Client: The target is a restriction endonuclease from Alteromonadales, possibly just one domain: MIDALQQLHSHWPFVILGALLLATLLARRFKPRHVFYRWVAKKHLARLQRIPTAQQQFGFIRSVNPYIFEEMVLTSFERAGCRVKRSTRYSGDGGKDGEVKFRGQWHFVQSKRYASHIKVEHVKAFRALCDKRNVRGVFVHCGRTSKGSWSSLGNNIAMISGGKLLTLLVSHQLPD

The starting minibinder is: SLGEFIEEARKIAKFFKKNPELYEDYLDFLRSEAANGESKEYRGAAFLALILVQIFYEIEKSQ

This is the structural model for those sequences.
Amino acid sequence: MIDALQQLHSHWPFVILGALLLATLLARRFKPRHVFYRWVAKKHLARLQRIPTAQQQFGFIRSVNPYIFEEMVLTSFERAGCRVKRSTRYSGDGGKDGEVKFRGQWHFVQSKRYASHIKVEHVKAFRALCDKRNVRGVFVHCGRTSKGSWSSLGNNIAMISGGKLLTLLVSHQLPD
Amino acid sequence: SLGEFIEEARKIAKFFKKNPELYEDYLDFLRSEAANGESKEYRGAAFLALILVQIFYEIEKSQ
């Protein structure tokens, strides 16, 4: 009797350890922040379709959390029929948000949400990454691009902005 | 890590304290992921997140 009761008590630490181990393994499969941002991104994409003018649509896009904007772009590529590989973390280190396969090739993707004008150094850093890895890239942004010279993308980076961005985010279609 | 998982769930609950109208929609989403997710591990993790977000939300409401 006493030994059986004490054996039940002595097993409690193993039950707790087992539960912690299980929870740790489960946490590898599910990143709450990433899943949450993707959920919010889908809500934003649906709302964007209900906004009546392009001007108001850009106003909304430019106010979105930068990480949620990244998820809106990647989700839109998926909805357009592209295969997408997401990065394992959100970073501001000048890396990439993920990869997308379109037109028969894998491309690095970087999405930048700007409230105003784009920053040339962000484009140059992304181009340098693509050049270093010998991979084509897609730079996606919602900022103002009328300043010219951003065209220094070379021949290995495509830019998605303006009306092309709305084709992607609203119509879920690859822009020309 | 499990620590990051727990902290992220806590932050999500804080978001819904300020935006309560979306809270039940999010719980329904997590329930669906726990029932229909791509793998057993993913479904289990979605269930864990569902539990933690609700616990932290109730804690946030009590303050």

Consultant: All structures and outcomes here are computed predictions, not measurements.

Client: The first candidate is I12V+D25K+F29L. Binder Ile12 touches target Pro32 and Phe36, Asp25 touches target Trp39, and Phe29 meets target Val35 and Trp39.

Consultant: By the model, it is far less likely to bind, and no reliable pose emerges. Shrinking two hydrophobic side chains and reversing a charge could each hurt.

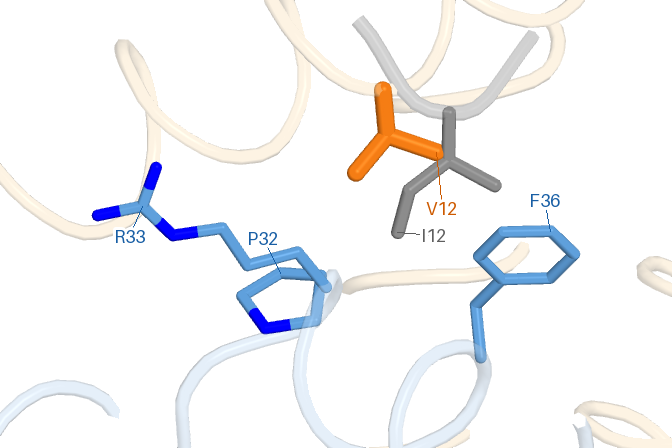
I12V beside target Pro32, Arg33 and Phe36, with the old side chain gray, the new orange and target residues blue. In every panel, a dashed line is a polar contact in that particular model; a bond that most other predictions lack is treated as absent in the text.

Client: What about F5I+F16K+L30R? Binder Phe5 lies against target Ala27, Phe30 and Pro32, Phe16 against target Phe36 and Trp39, and Leu30 grazes target Phe30.

Consultant: Predicted binding becomes far less likely, with no dependable placement. Losing two rings and adding charges near a greasy surface may explain it.

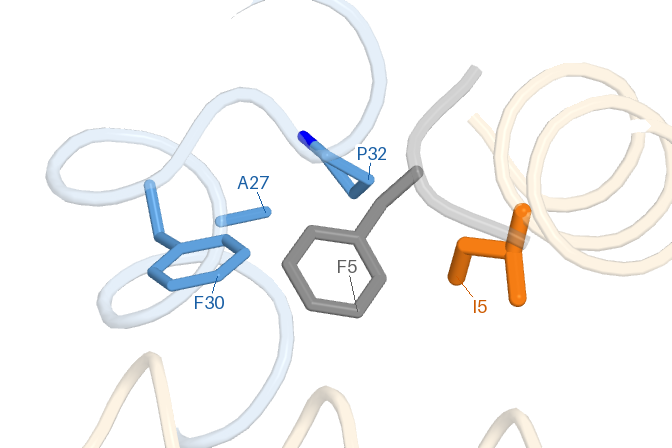
F5I with target Ala27, Phe30 and Pro32.

Client: And E8L? Binder Glu8, in helix 1, touches target Pro32 and Arg33 and hydrogen-bonds to the latter's backbone.

Consultant: The chance of binding drops sharply, and the model cannot settle on a pose. Leucine's side chain cannot hydrogen-bond, so this spot probably needs polarity.

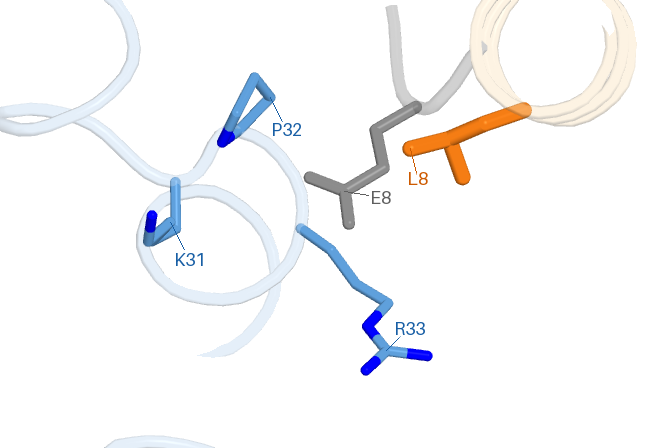
E8L with target Lys31, Pro32 and Arg33.

Client: Next is Y26F+A45E+L48F. Binder Tyr26 contacts target Phe36 and Trp39. In helix 3, Ala45 touches target Leu26 and Phe30, and Leu48 touches target Ala23.

Consultant: The model rates this more likely to bind, so it becomes the working design. The pose shifts. Binder Phe26 keeps both aromatic partners, Glu45 touches target Phe30, and Phe48 spans target Ala23, Leu26 and Phe30. Binder Asp25 gains a hydrogen bond to target Trp39 and a salt bridge to Lys43, while helix 1 loses some contacts. Broader hydrophobic coverage may help, but no edit can be credited separately.

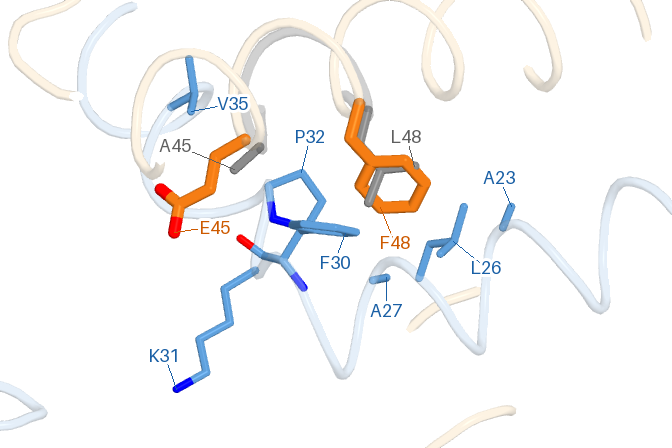
A45E+L48F near target Ala23, Leu26 and Phe30.

Client: What does E45Y do, given binder Glu45's contact with target Phe30?

Consultant: The modelled likelihood of binding is about the same, so Glu45 stays. Tyrosine reaches target Leu26, Phe30 and Val35 and hydrogen-bonds to the Lys31 backbone. Extra contacts need not bring an advantage.

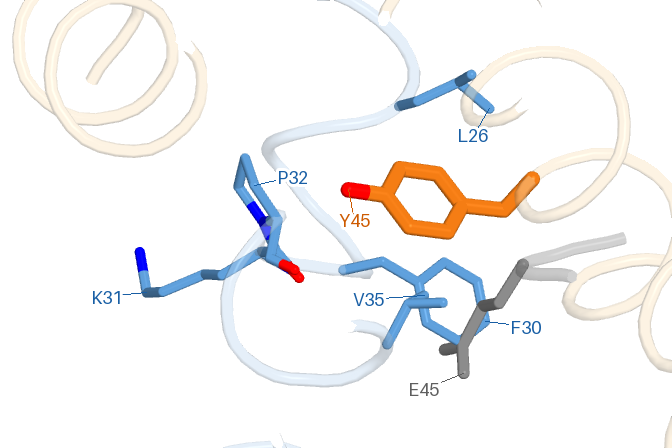
E45Y with target Leu26, Phe30, Lys31 and Val35.

Client: How about F26N? Binder Phe26, in helix 2, rests on target Phe36 and Trp39.

Consultant: That is much less likely to bind, by the model, and lacks a credible pose. A small polar amide presumably cannot replace a ring against two aromatics.

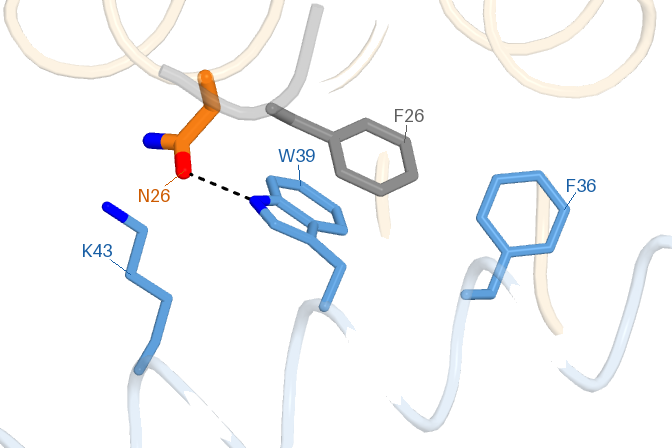
F26N with target Phe36, Trp39 and Lys43.

Client: Consider L22I+E33Y+Y42E. Binder Leu22 touches target Trp39, Glu33 forms a salt bridge with target Arg38, and Tyr42 touches target Val35 and Arg38, hydrogen-bonding to the arginine.

Consultant: Binding looks far less likely, and the prediction gives no trustworthy arrangement. Removing a salt bridge and a ring around target Arg38 may contribute, as may reshaping binder position 22.

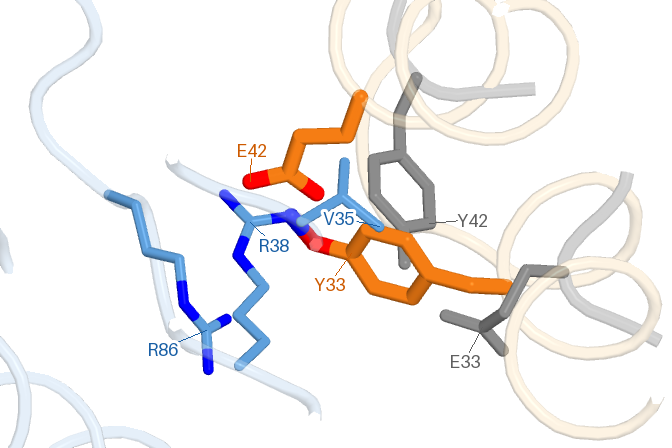
Y42E+E33Y with target Val35, Arg38 and Arg86.

Client: And L22V by itself, at that contact with target Trp39?

Consultant: The model makes it much less likely to bind. Valine still touches the tryptophan, so contacts don't explain the drop. Its shorter, beta-branched shape may fit less well.

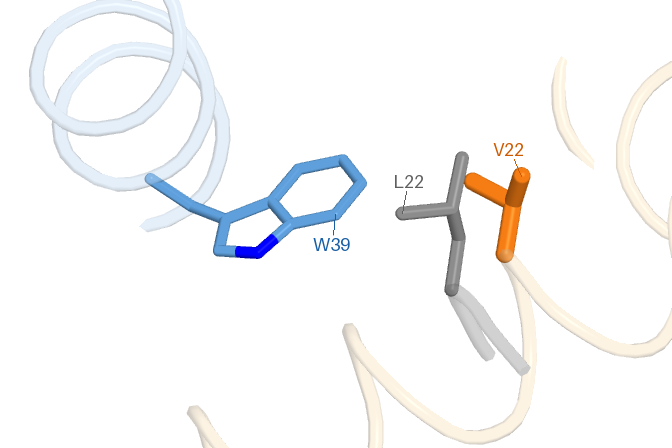
L22V with target Trp39.

Client: What happens with F16Q? Binder Phe16, in helix 1, meets target Phe36 and Trp39.

Consultant: Its predicted chance of binding falls steeply. Glutamine makes no lasting target contact, binder Ile12 loses target Phe36, and binder Glu8 loses its packing against target Arg33. The ring seems to anchor this helix.

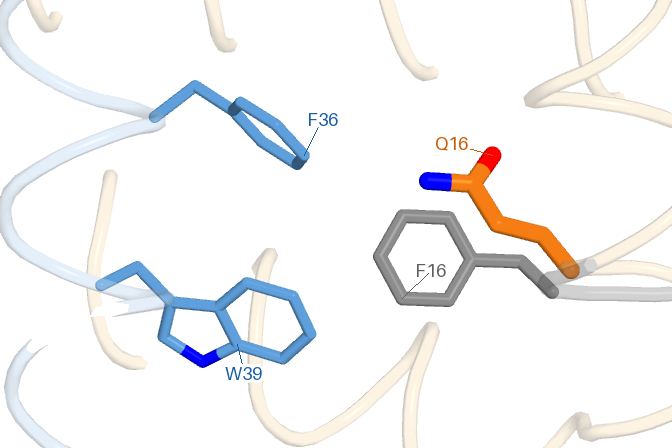
F16Q with target Phe36 and Trp39.

Client: Next, F5H+E8Q+D25E. Binder Phe5 touches target Ala27, Glu8 forms a salt bridge with target Arg33, and Asp25 bonds to target Trp39 and Lys43.

Consultant: This is less likely to bind, by the model. Binder His5 adds a hydrogen bond to target Ala27's backbone, but Gln8 touches target Arg33 without a salt bridge. Binder Glu25 keeps the bridge to target Lys43 but only packs against Trp39. Those lost polar links may outweigh the gain.

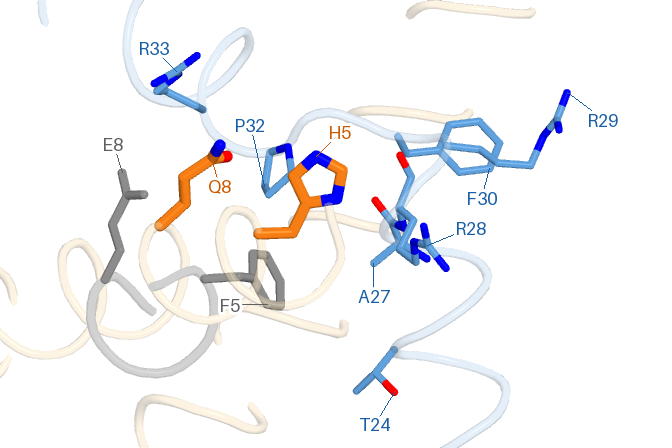
F5H+E8Q near target Ala27, Pro32 and Arg33.

Client: And E38S? Binder Glu38, in a loop, forms a salt bridge with target Arg38.

Consultant: Binding is predicted to be about as likely as before, and Glu38 stays. Serine holds no consistent target contact, so that bridge appears dispensable, perhaps because water competes for it.

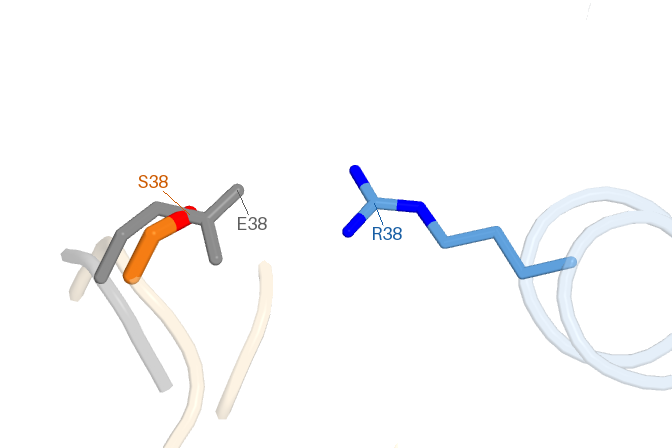
E38S with target Arg38.

Client: What about D25T+F26E+E38Y? Binder Asp25 bonds to target Trp39 and Lys43, Phe26 contacts target Phe36 and Trp39, and Glu38 pairs with target Arg38.

Consultant: The model finds binding far less likely and offers no convincing pose. An acid replacing the ring at binder position 26 is a plausible cause, echoing F26N, though the other edits may contribute.

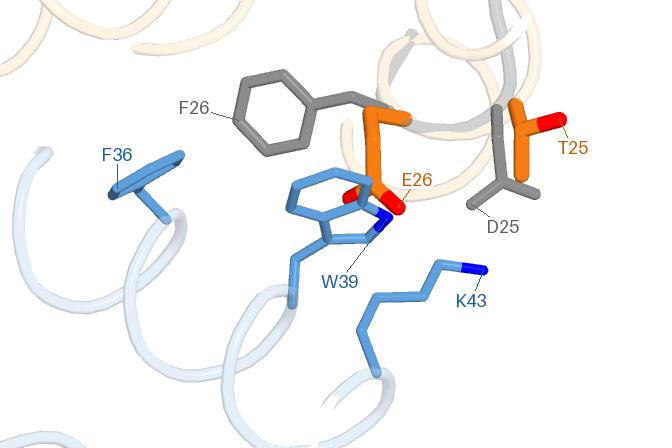
F26E+D25T with target Phe36, Trp39 and Lys43.

Client: How does E8D fare? Binder Glu8 packs against target Arg33 and pairs with its charge.

Consultant: It is more likely to bind, by the model, and becomes the working design. Aspartate keeps both interactions, while binder Glu45 gains target Val35 and binder Ala49 gains target Pro32. The shorter acid may let the binder sit more snugly.

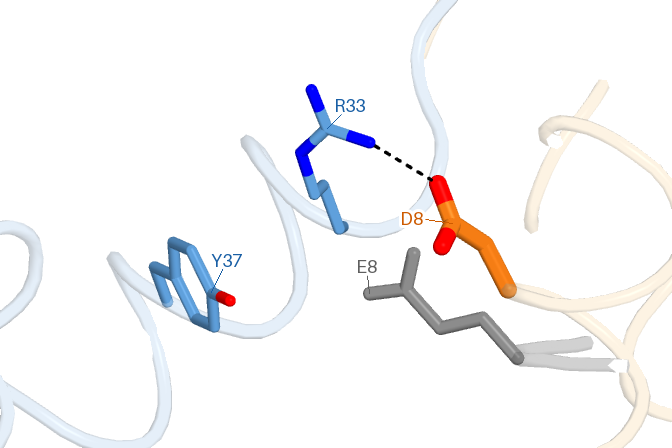
E8D with target Arg33 and Tyr37.

Client: And E45V? Binder Glu45 now touches target Phe30, Lys31 and Val35, hydrogen-bonding to the Lys31 backbone.

Consultant: The predicted chance of binding is essentially unchanged, so Glu45 stays. In a shifted pose, valine touches target Phe30, Lys31 and Pro32 without the hydrogen bond. Binder Phe48 loses target Leu26 and Phe30, but new helix 1 contacts may compensate.

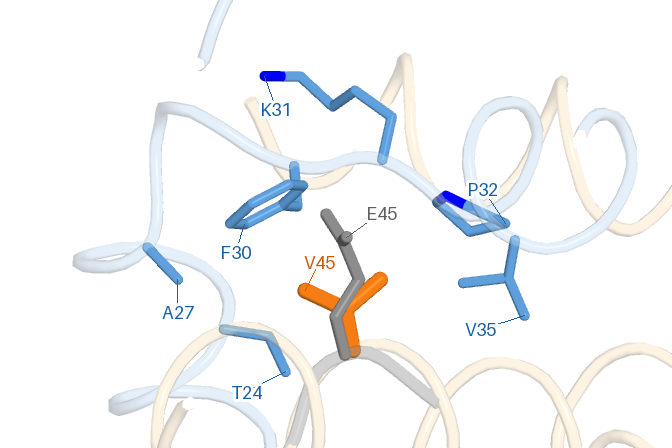
E45V with target Phe30, Lys31 and Pro32.

Client: Consider F16G+F29L+L30V. Binder Phe16 meets target Phe36 and Trp39, Phe29 spans target Val35, Arg38, Trp39 and Lys42, and Leu30 touches target Val35.

Consultant: Modelled binding is far less likely, with no well-defined pose. All three side chains shrink, probably hollowing the interface, and glycine may also loosen helix 1.

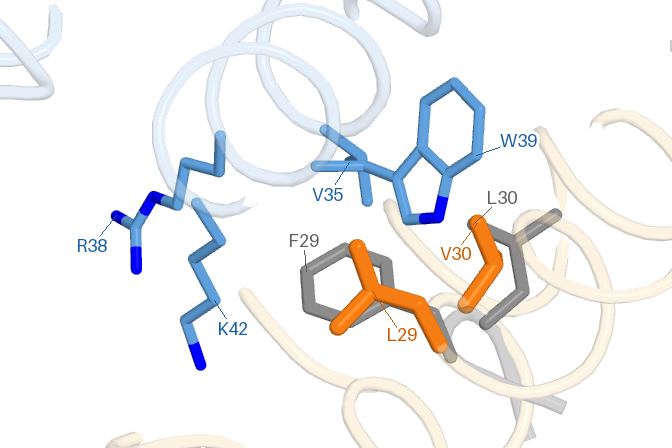
F29L+L30V with target Val35, Arg38, Trp39 and Lys42.

Client: What about F16V alone, where binder Phe16 meets target Phe36 and Trp39?

Consultant: By the model, it is much less likely to bind. Valine only brushes target Trp39, and target Phe36 trades binder Phe15 for binder Phe5, Asp8 and Ala9. Together with F16Q, this suggests the site needs a large hydrophobic surface.

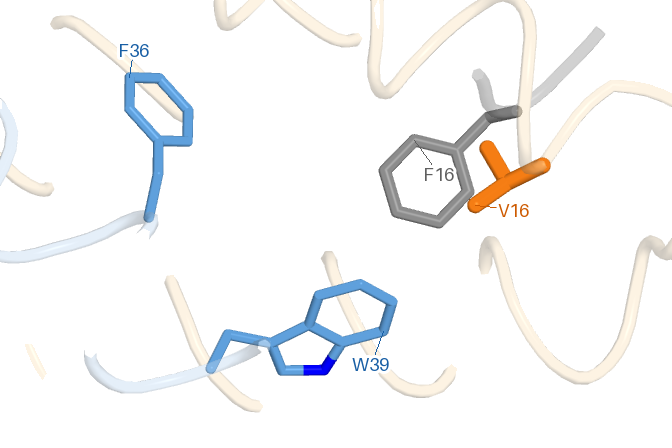
F16V with target Phe36 and Trp39.

Client: And E45L? Binder Glu45 contacts target Phe30, Val35 and Lys31, including that backbone hydrogen bond.

Consultant: The model judges it far less likely to bind. Leucine touches target Leu26 and Phe30, while binder Phe48 loses target Phe30 and binder Ala49 loses target Pro32. Unlike tyrosine and valine, leucine makes no contact with target Lys31, which may matter.

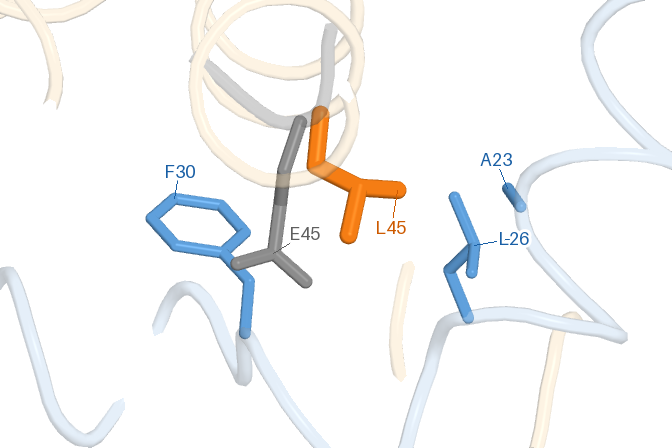
E45L with target Ala23, Leu26 and Phe30.

Client: Which design comes out best?

Consultant: The one carrying E8D+Y26F+A45E+L48F. Its interface is confidently predicted, and by the model it is far more likely to bind than the start: SLGEFIEDARKIAKFFKKNPELYEDFLDFLRSEAANGESKEYRGEAFFALILVQIFYEIEKSQ

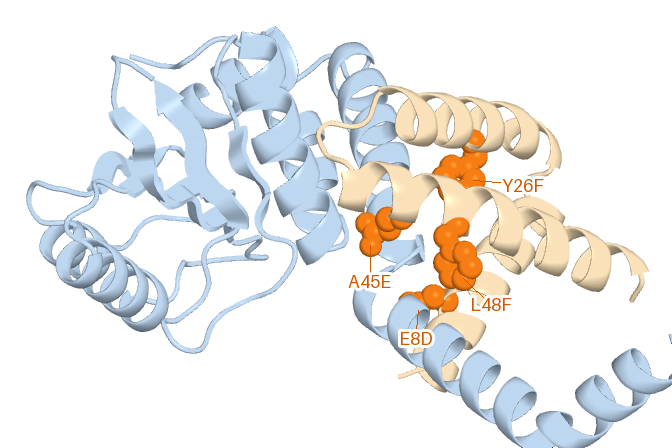
The final complex, with the target pale blue, the binder pale orange and side chains that differ from the start as orange spheres.

Client: What does this target want from a binder?

Consultant: The predictions favor large hydrophobic side chains around target Phe36 and Trp39, especially binder Phe16, Phe26 and Leu22. Binder Ile12, Phe15 and Phe29 add to that patch, and Phe48 covers target Leu26 and Phe30, though their individual contributions are untested.

At the edges, they favor an acid at binder position 8, preferably aspartate, facing target Arg33, and binder Asp25 pairs with target Lys43. Binder position 45 accepts glutamate, tyrosine or valine, each contacting target Lys31, while the salt bridge from binder Glu38 seems optional. They argue against smaller or polar replacements in the aromatic patch, and against leucine at binder position 8 or 45.